Q: What chemical problem does this site pose for a nanobody?

A: The target, a tetratricopeptide repeat domain-containing protein from Nitrososphaerota, presents helices where aromatic rings and leucines lie among charged side chains. A binder has to cover the greasy parts without stranding polar groups away from water. The structures here are computed, so every effect on binding is a prediction rather than a measurement.

Q: Here is the target: MQDITHETKKLSNVSPEAINTLYDDGKLLLCMGKYEEALQCYDRILEISPSSKRAEGYKGLALFKLKRHAEASQCYERALS

And the starting nanobody: QWQLVESGGGLVQAGGSLRLSCTASGRISGIYVTGWYRQTAGNEREWVAFIDSSGDAGYADSVKGRFTISRDNAKNTVYLQMNSLKPEDTAVYYCARAIFYVRSASLPAYWGQGTPVTVSS

Predicted complex (target, then binder):
Amino acid sequence: MQDITHETKKLSNVSPEAINTLYDDGKLLLCMGKYEEALQCYDRILEISPSSKRAEGYKGLALFKLKRHAEASQCYERALS
Amino acid sequence: QWQLVESGGGLVQAGGSLRLSCTASGRISGIYVTGWYRQTAGNEREWVAFIDSSGDAGYADSVKGRFTISRDNAKNTVYLQMNSLKPEDTAVYYCARAIFYVRSASLPAYWGQGTPVTVSS
């Protein structure tokens, strides 16, 4: 369930395990070719941890697969810096 | 020890071509992205091109149509074919690779030492 209630509960219960679940979900979505949905997972991680190079890298990968190359390059630059 | 080694830089006249190589010394399993960056003195490093582990490639607008990134998995090597070179392409070229692990809290990134390219008019 991806409604506003789910998003609110997720923010109020953020934990290391919740972040790991987001990475796992994003990885699965990447493997399934669901790149927009994977991007949403990494955006959520970046809301929790704005300086995460790992999340920036995975966001870059999702954007790259969506052929949004300029946006991907910005994410990768932050991830590689 | 895991390393990236660049080669293929040099001096070339405008309009010429060079092929840069970026060879990894060890095998890496999983998802990774390899990129080429370039830097001139006093400026920030500029992105040039990426290639991911599936072979998809992307390019900066300044090099589209002139540069091609490719890979040879058997040799653990990523190539940057640079055609129609301009004096503005003069820089030190670096390759970099980011590795995406499922459970790592960090994103391992590796950089080469750089290979200088000079394009004379």

Numbering sequentially along each chain, binder D56 in CDR2 touches target F64 and forms a salt bridge with K65, while binder F100 in CDR3 rests on target G57 and Y58. Does D56S+F100Y improve binding?

A: No, predicted binding is worse, so the starting design remains the running best. The mutant has no reliably placed complex to interpret. Removing a charge or adding a hydroxyl could each be responsible.

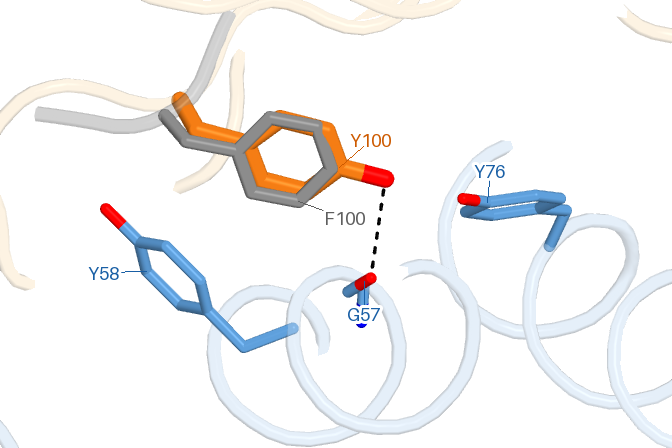
Binder edit F100Y, with the old side chain gray, the new one orange, and target G57, Y58 and Y76 blue. Only one of the repeated predictions is pictured each time, with dashes for its possible hydrogen bonds; the text counts only contacts that most of the models share.

Q: In CDR3, A98 grazes target L80 and R103 grazes target R54. I'm worried A98I+R103K might wreck binding. Should I be?

A: No, it is predicted to enhance binding greatly, and becomes the running best. I98 packs against target Y76 and L80, while binder K103 makes no lasting contact. Framework Y37 also gains packing on target E77 and hydrogen bonds to the S73 and E77 backbones. Isoleucine probably fills hydrophobic space that alanine leaves empty, though the two edits aren't separated.

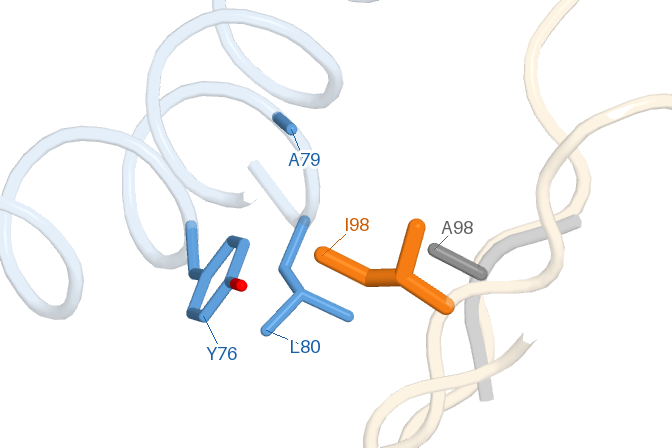
A98I beside target Y76, A79 and L80.

Q: A57 in CDR2 only brushes target F64 and H69. Would swapping the running best for the A57T mutant improve our hit?

A: No, it's computed to be a lateral change, and isn't kept. Threonine brushes the same pair, apparently adding little useful surface.

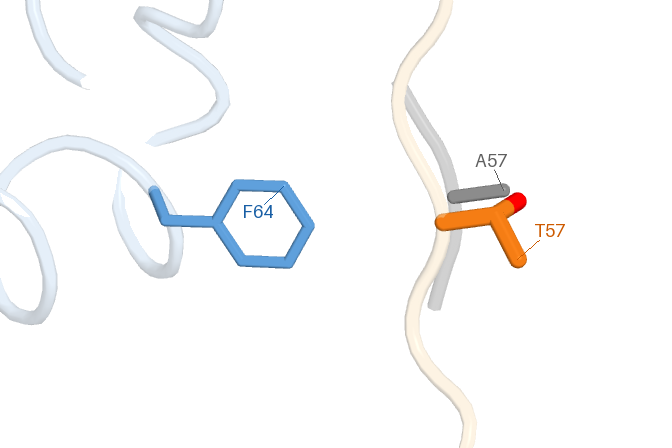
A57T near target F64.

Q: F50 in CDR2 lies against target F64, S73 and Y76. Does F50L disrupt association?

A: No, predicted association is about the same, and F50 stays. Leucine reaches the same residues, though binder Y37 loses its hydrogen bond to target E77. Hydrophobic bulk may matter more here than aromaticity.

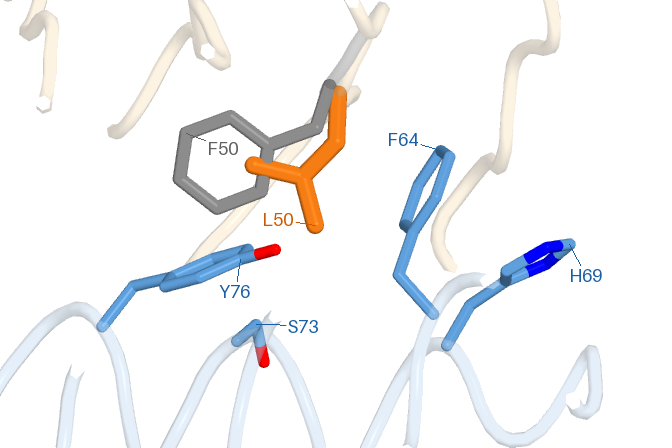
F50L among target F64, H69, S73 and Y76.

Q: D52 in CDR2 touches target F64 and pairs with K65's charge, and binder F100 now covers target G57, Y58 and L61. Is D52W+F100M likely to gain or lose affinity?

A: It is expected to lose a great deal. W52 contacts target L61, F64 and Y76, hydrogen bonding to the last, but the salt bridge disappears. Binder M100 misses target L61, binder Y37 loses its backbone hydrogen bonds, and binder Y101 leaves target K27. The added contacts seemingly cannot repay those losses.

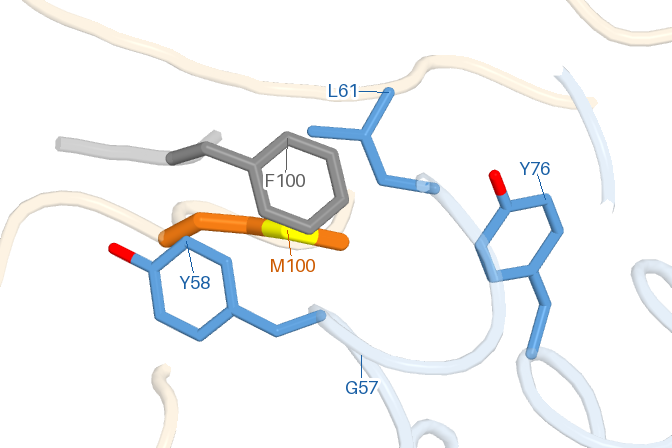
F100M with target G57, Y58, L61 and Y76.

Q: Does binding survive D52W alone, replacing that same aspartate beside target F64 and K65?

A: No, it weakens sharply in the prediction, even with F100 retained. Tryptophan again meets target L61, F64 and Y76, and again the salt bridge, binder Y37's hydrogen bonds and binder Y101's contact vanish. A large neutral ring probably both sacrifices charge pairing and shifts how the binder sits.

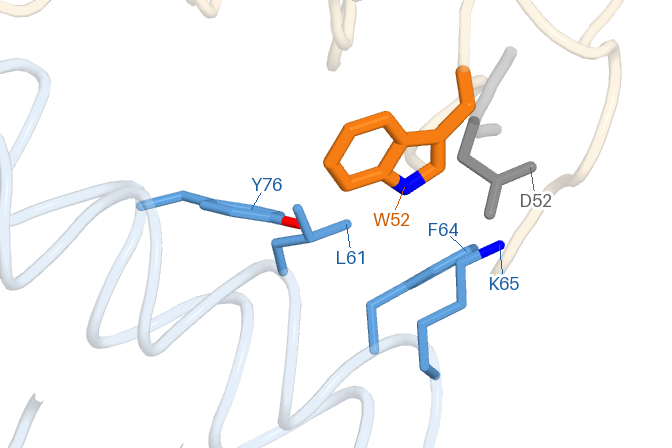
D52W amid target L61, F64, K65 and Y76.

Q: G58 in CDR2 skims target F64 and H69, and L107 in CDR3 leans on target R54 and Y58. Does G58Y+L107Y improve binding?

A: No, it makes predicted binding far worse. No dependable bound arrangement emerges, so contacts can't explain it, although either new ring might crowd the interface.

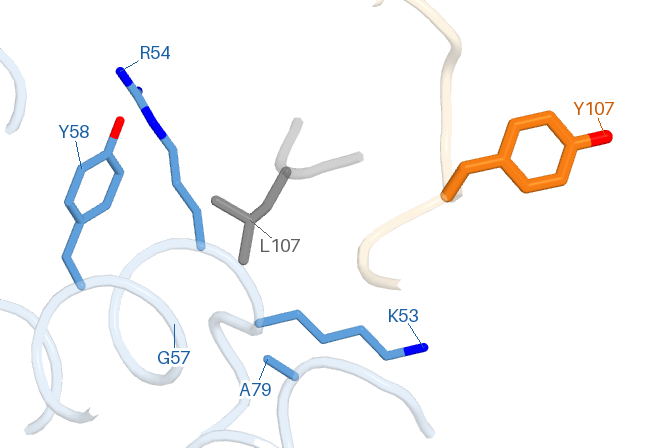
L107Y, laid onto the earlier design's pose, with target K53, R54, G57, Y58 and A79.

Q: I'm worried F100Y alone might spoil that phenylalanine's fit against target G57, Y58 and L61. Should I be?

A: Yes, binding is predicted to worsen. Tyrosine keeps those contacts and hydrogen bonds to the target G57 backbone. Elsewhere CDR3 gains backbone hydrogen bonds to target K27 and R54, while binder Y101 loses its packing on K27. Taking the hydroxyl out of water may cost more than the new bonds return.

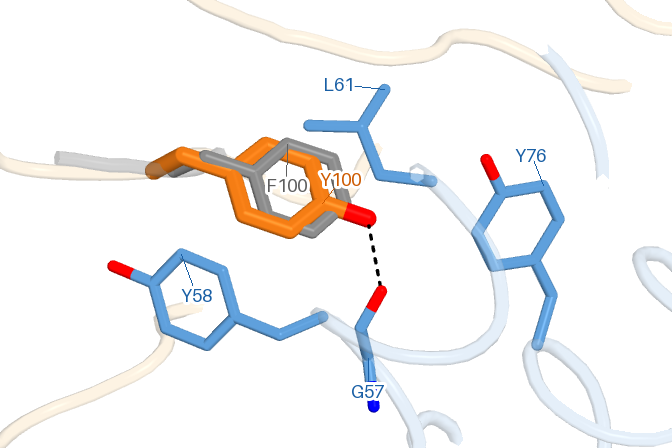
F100Y against target G57, Y58, L61 and Y76.

Q: Binder F50 contacts target F64, S73 and Y76, while A105 in CDR3 hardly reaches target R54. Would switching to F50Y+A105I improve our hit?

A: No, it's a predicted setback. Both positions keep their contacts, but binder Y101 and A109 lose their packing on target K27 and L80, respectively. The hydroxyl may suit this greasy patch poorly, or isoleucine may disturb the loop.

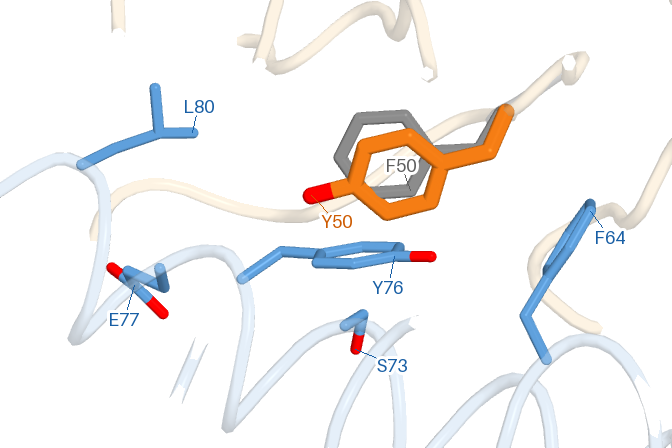
F50Y beside target F64, S73, Y76, E77 and L80.

Q: With binder F100 on target G57, Y58 and L61, and binder L107 on target R54 and Y58, does F100Y+L107D disrupt association?

A: Yes, modelled association is severely disrupted. Y100 makes the same contacts as it does alone, but D107 scarcely reaches target R54 and leaves Y58. The drop exceeds that of F100Y alone, implicating L107D. A nearby arginine apparently doesn't make a carboxylate a substitute for hydrophobic packing.

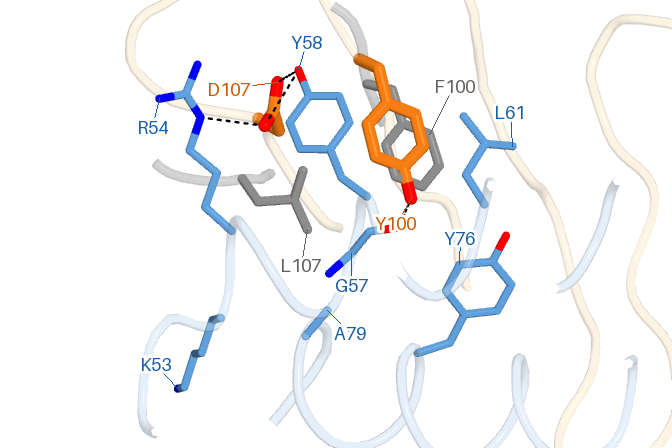
F100Y+L107D with target residues including R54, G57, Y58 and L61.

Q: Binder D52 has its contact with target F64 and its bridge to K65, and A109 in CDR3 touches target L80. Assess whether D52S+A109G gains or loses affinity.

A: It is expected to lose affinity. Serine still touches target F64 but forfeits the bridge, and glycine nearly lets go of L80. Either loss could matter, as could glycine's extra flexibility.

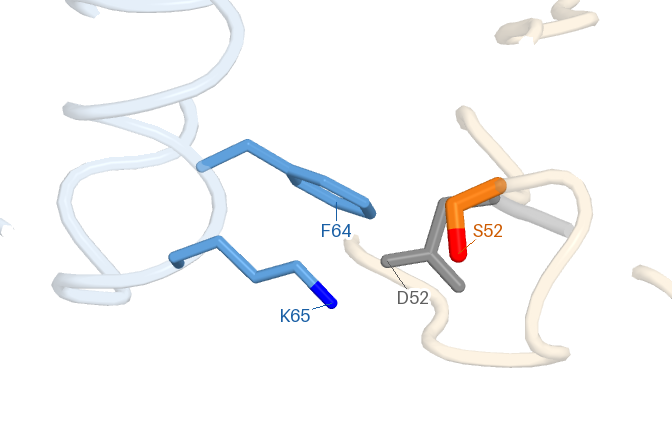
D52S next to target F64 and K65.

Q: Does binding survive F100L+A105D intact? It replaces the ring on target G57, Y58 and L61, and the alanine grazing R54.

A: No, it is predicted to weaken. The new side chains keep the same partners, but binder L107 slips off target Y58. Leucine may fill the space less well than a flat ring, though the aspartate could also be responsible.

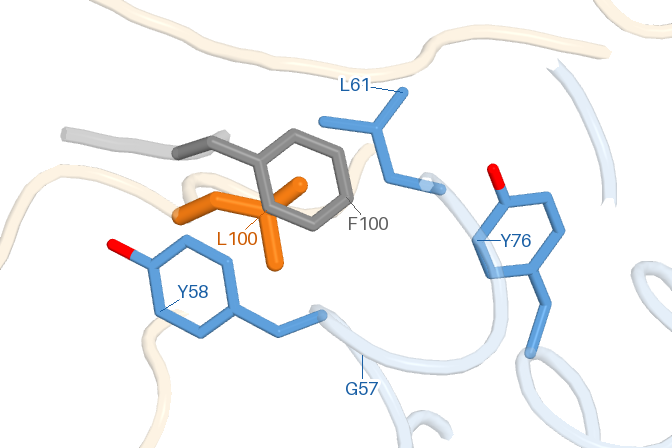
F100L facing target G57, Y58, L61 and Y76.

Q: Binder G58 lightly touches target F64 and H69, and binder F100 covers target G57, Y58 and L61. Does G58I+F100L improve binding?

A: No, computed binding is far worse, with no trustworthy placement on the target. F100L still docks in the previous mutant, which casts suspicion on branched bulk at binder position 58 without proving it.

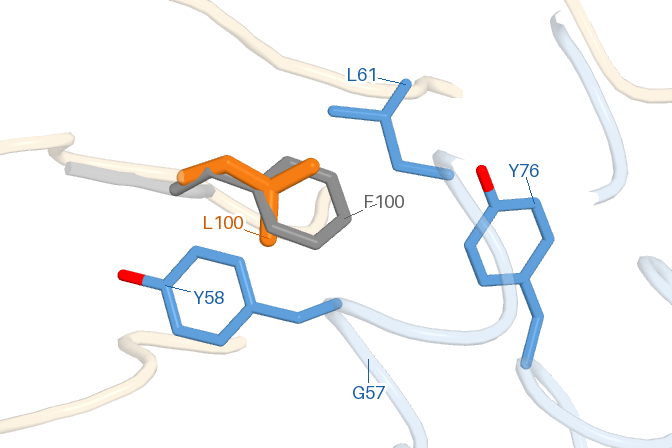
F100L shown with target G57, Y58, L61 and Y76.

Q: G58A+P108A changes that same glycine near target F64 and H69, plus a CDR3 proline with no steady contact. Should I worry about it wrecking binding?

A: No, binding is predicted to improve, and both edits join A98I+R103K in the running best. A58 nestles against target F64 and H69, while binder A108 stays out of steady contact. Binder V102 and K103 now engage target K27, and binder A105 reaches target Y23, although Y101's packing and Y37's bond to target E77 are lost. A methyl may fill a small gap, and removing proline may let CDR3 resettle. Neither edit can take sole credit.

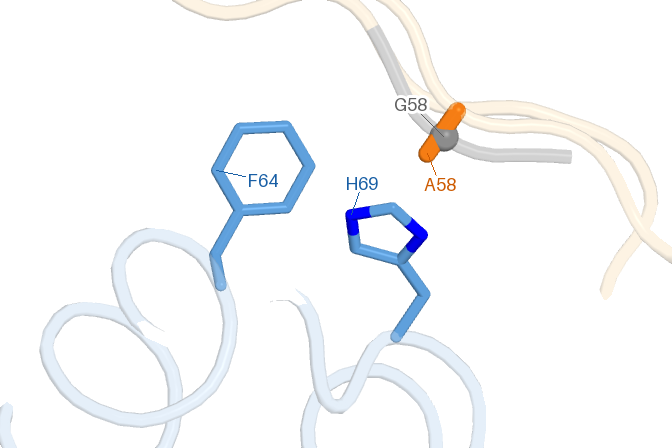
G58A beside target F64 and H69.

Q: Binder A58 now sits on target F64 and H69. Would trading the running best for the A58R mutant be an improvement?

A: No, the prediction is a setback, so alanine stays. Arginine keeps target H69 but loses F64, and the binder also loses W47's contact with H69, D52's bridge to K65 and V102's contact with K27. A long cation probably fits poorly in a tight spot near target lysines.

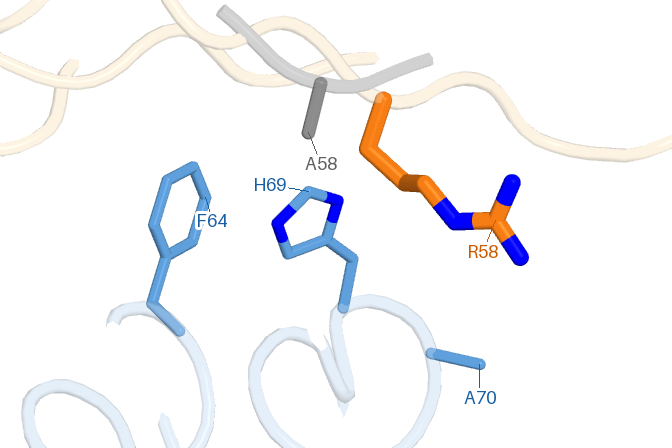
A58R near target F64, H69 and A70.

Q: V102 in CDR3 rests against target K27. Does V102L disrupt association?

A: No, predicted association is promoted, and the edit is kept. Leucine packs against target Y58 instead, and binder Y37 regains its hydrogen bond to the target E77 backbone. The longer side chain plausibly finds a better hydrophobic partner in that ring.

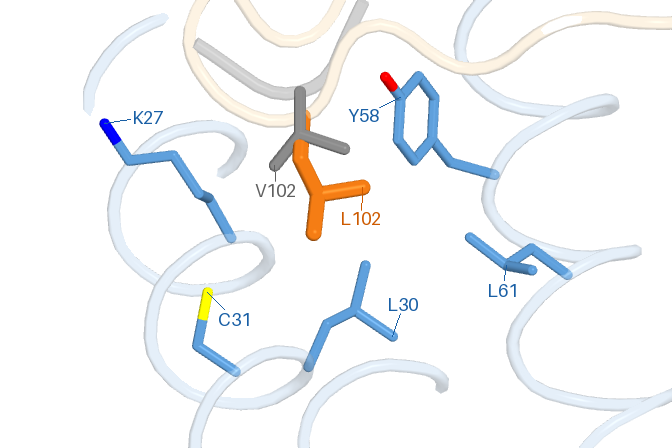
V102L among target K27, L30, C31, Y58 and L61.

Q: Which design is best overall?

A: The one carrying G58A+A98I+V102L+R103K+P108A, predicted to bind far better than the start: QWQLVESGGGLVQAGGSLRLSCTASGRISGIYVTGWYRQTAGNEREWVAFIDSSGDAAYADSVKGRFTISRDNAKNTVYLQMNSLKPEDTAVYYCARIIFYLKSASLAAYWGQGTPVTVSS

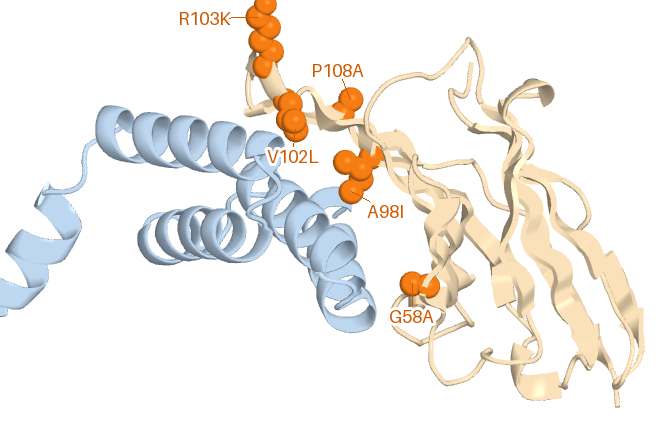
The final complex, with the target pale blue, the binder pale orange and side chains that differ from the start as orange spheres.

Q: So what does this target want from a binder?

A: The predictions favor closely fitted hydrophobic side chains. Around target Y76 and L80, that means binder I98, supported by V33, A109 and framework Y37 and W111, the last two also hydrogen bonding to target backbone. Around target Y58, it means phenylalanine at binder position 100 and leucines at 102 and 107.

Against target F64, they favor phenylalanine or leucine at binder position 50, a small alanine at 58, and keeping the aspartates at 52 and 56. The charge pairing is less certain: in the final model, binder D56 bridges to target K67, while binder D52 only packs against F64.

In the binder, they disfavor tryptophan at 52, large residues at 58, a hydroxyl on the ring at 100 and a negative charge at 107. Extra contacts alone are a poor guide, since several mutants gain them while their predicted binding falls.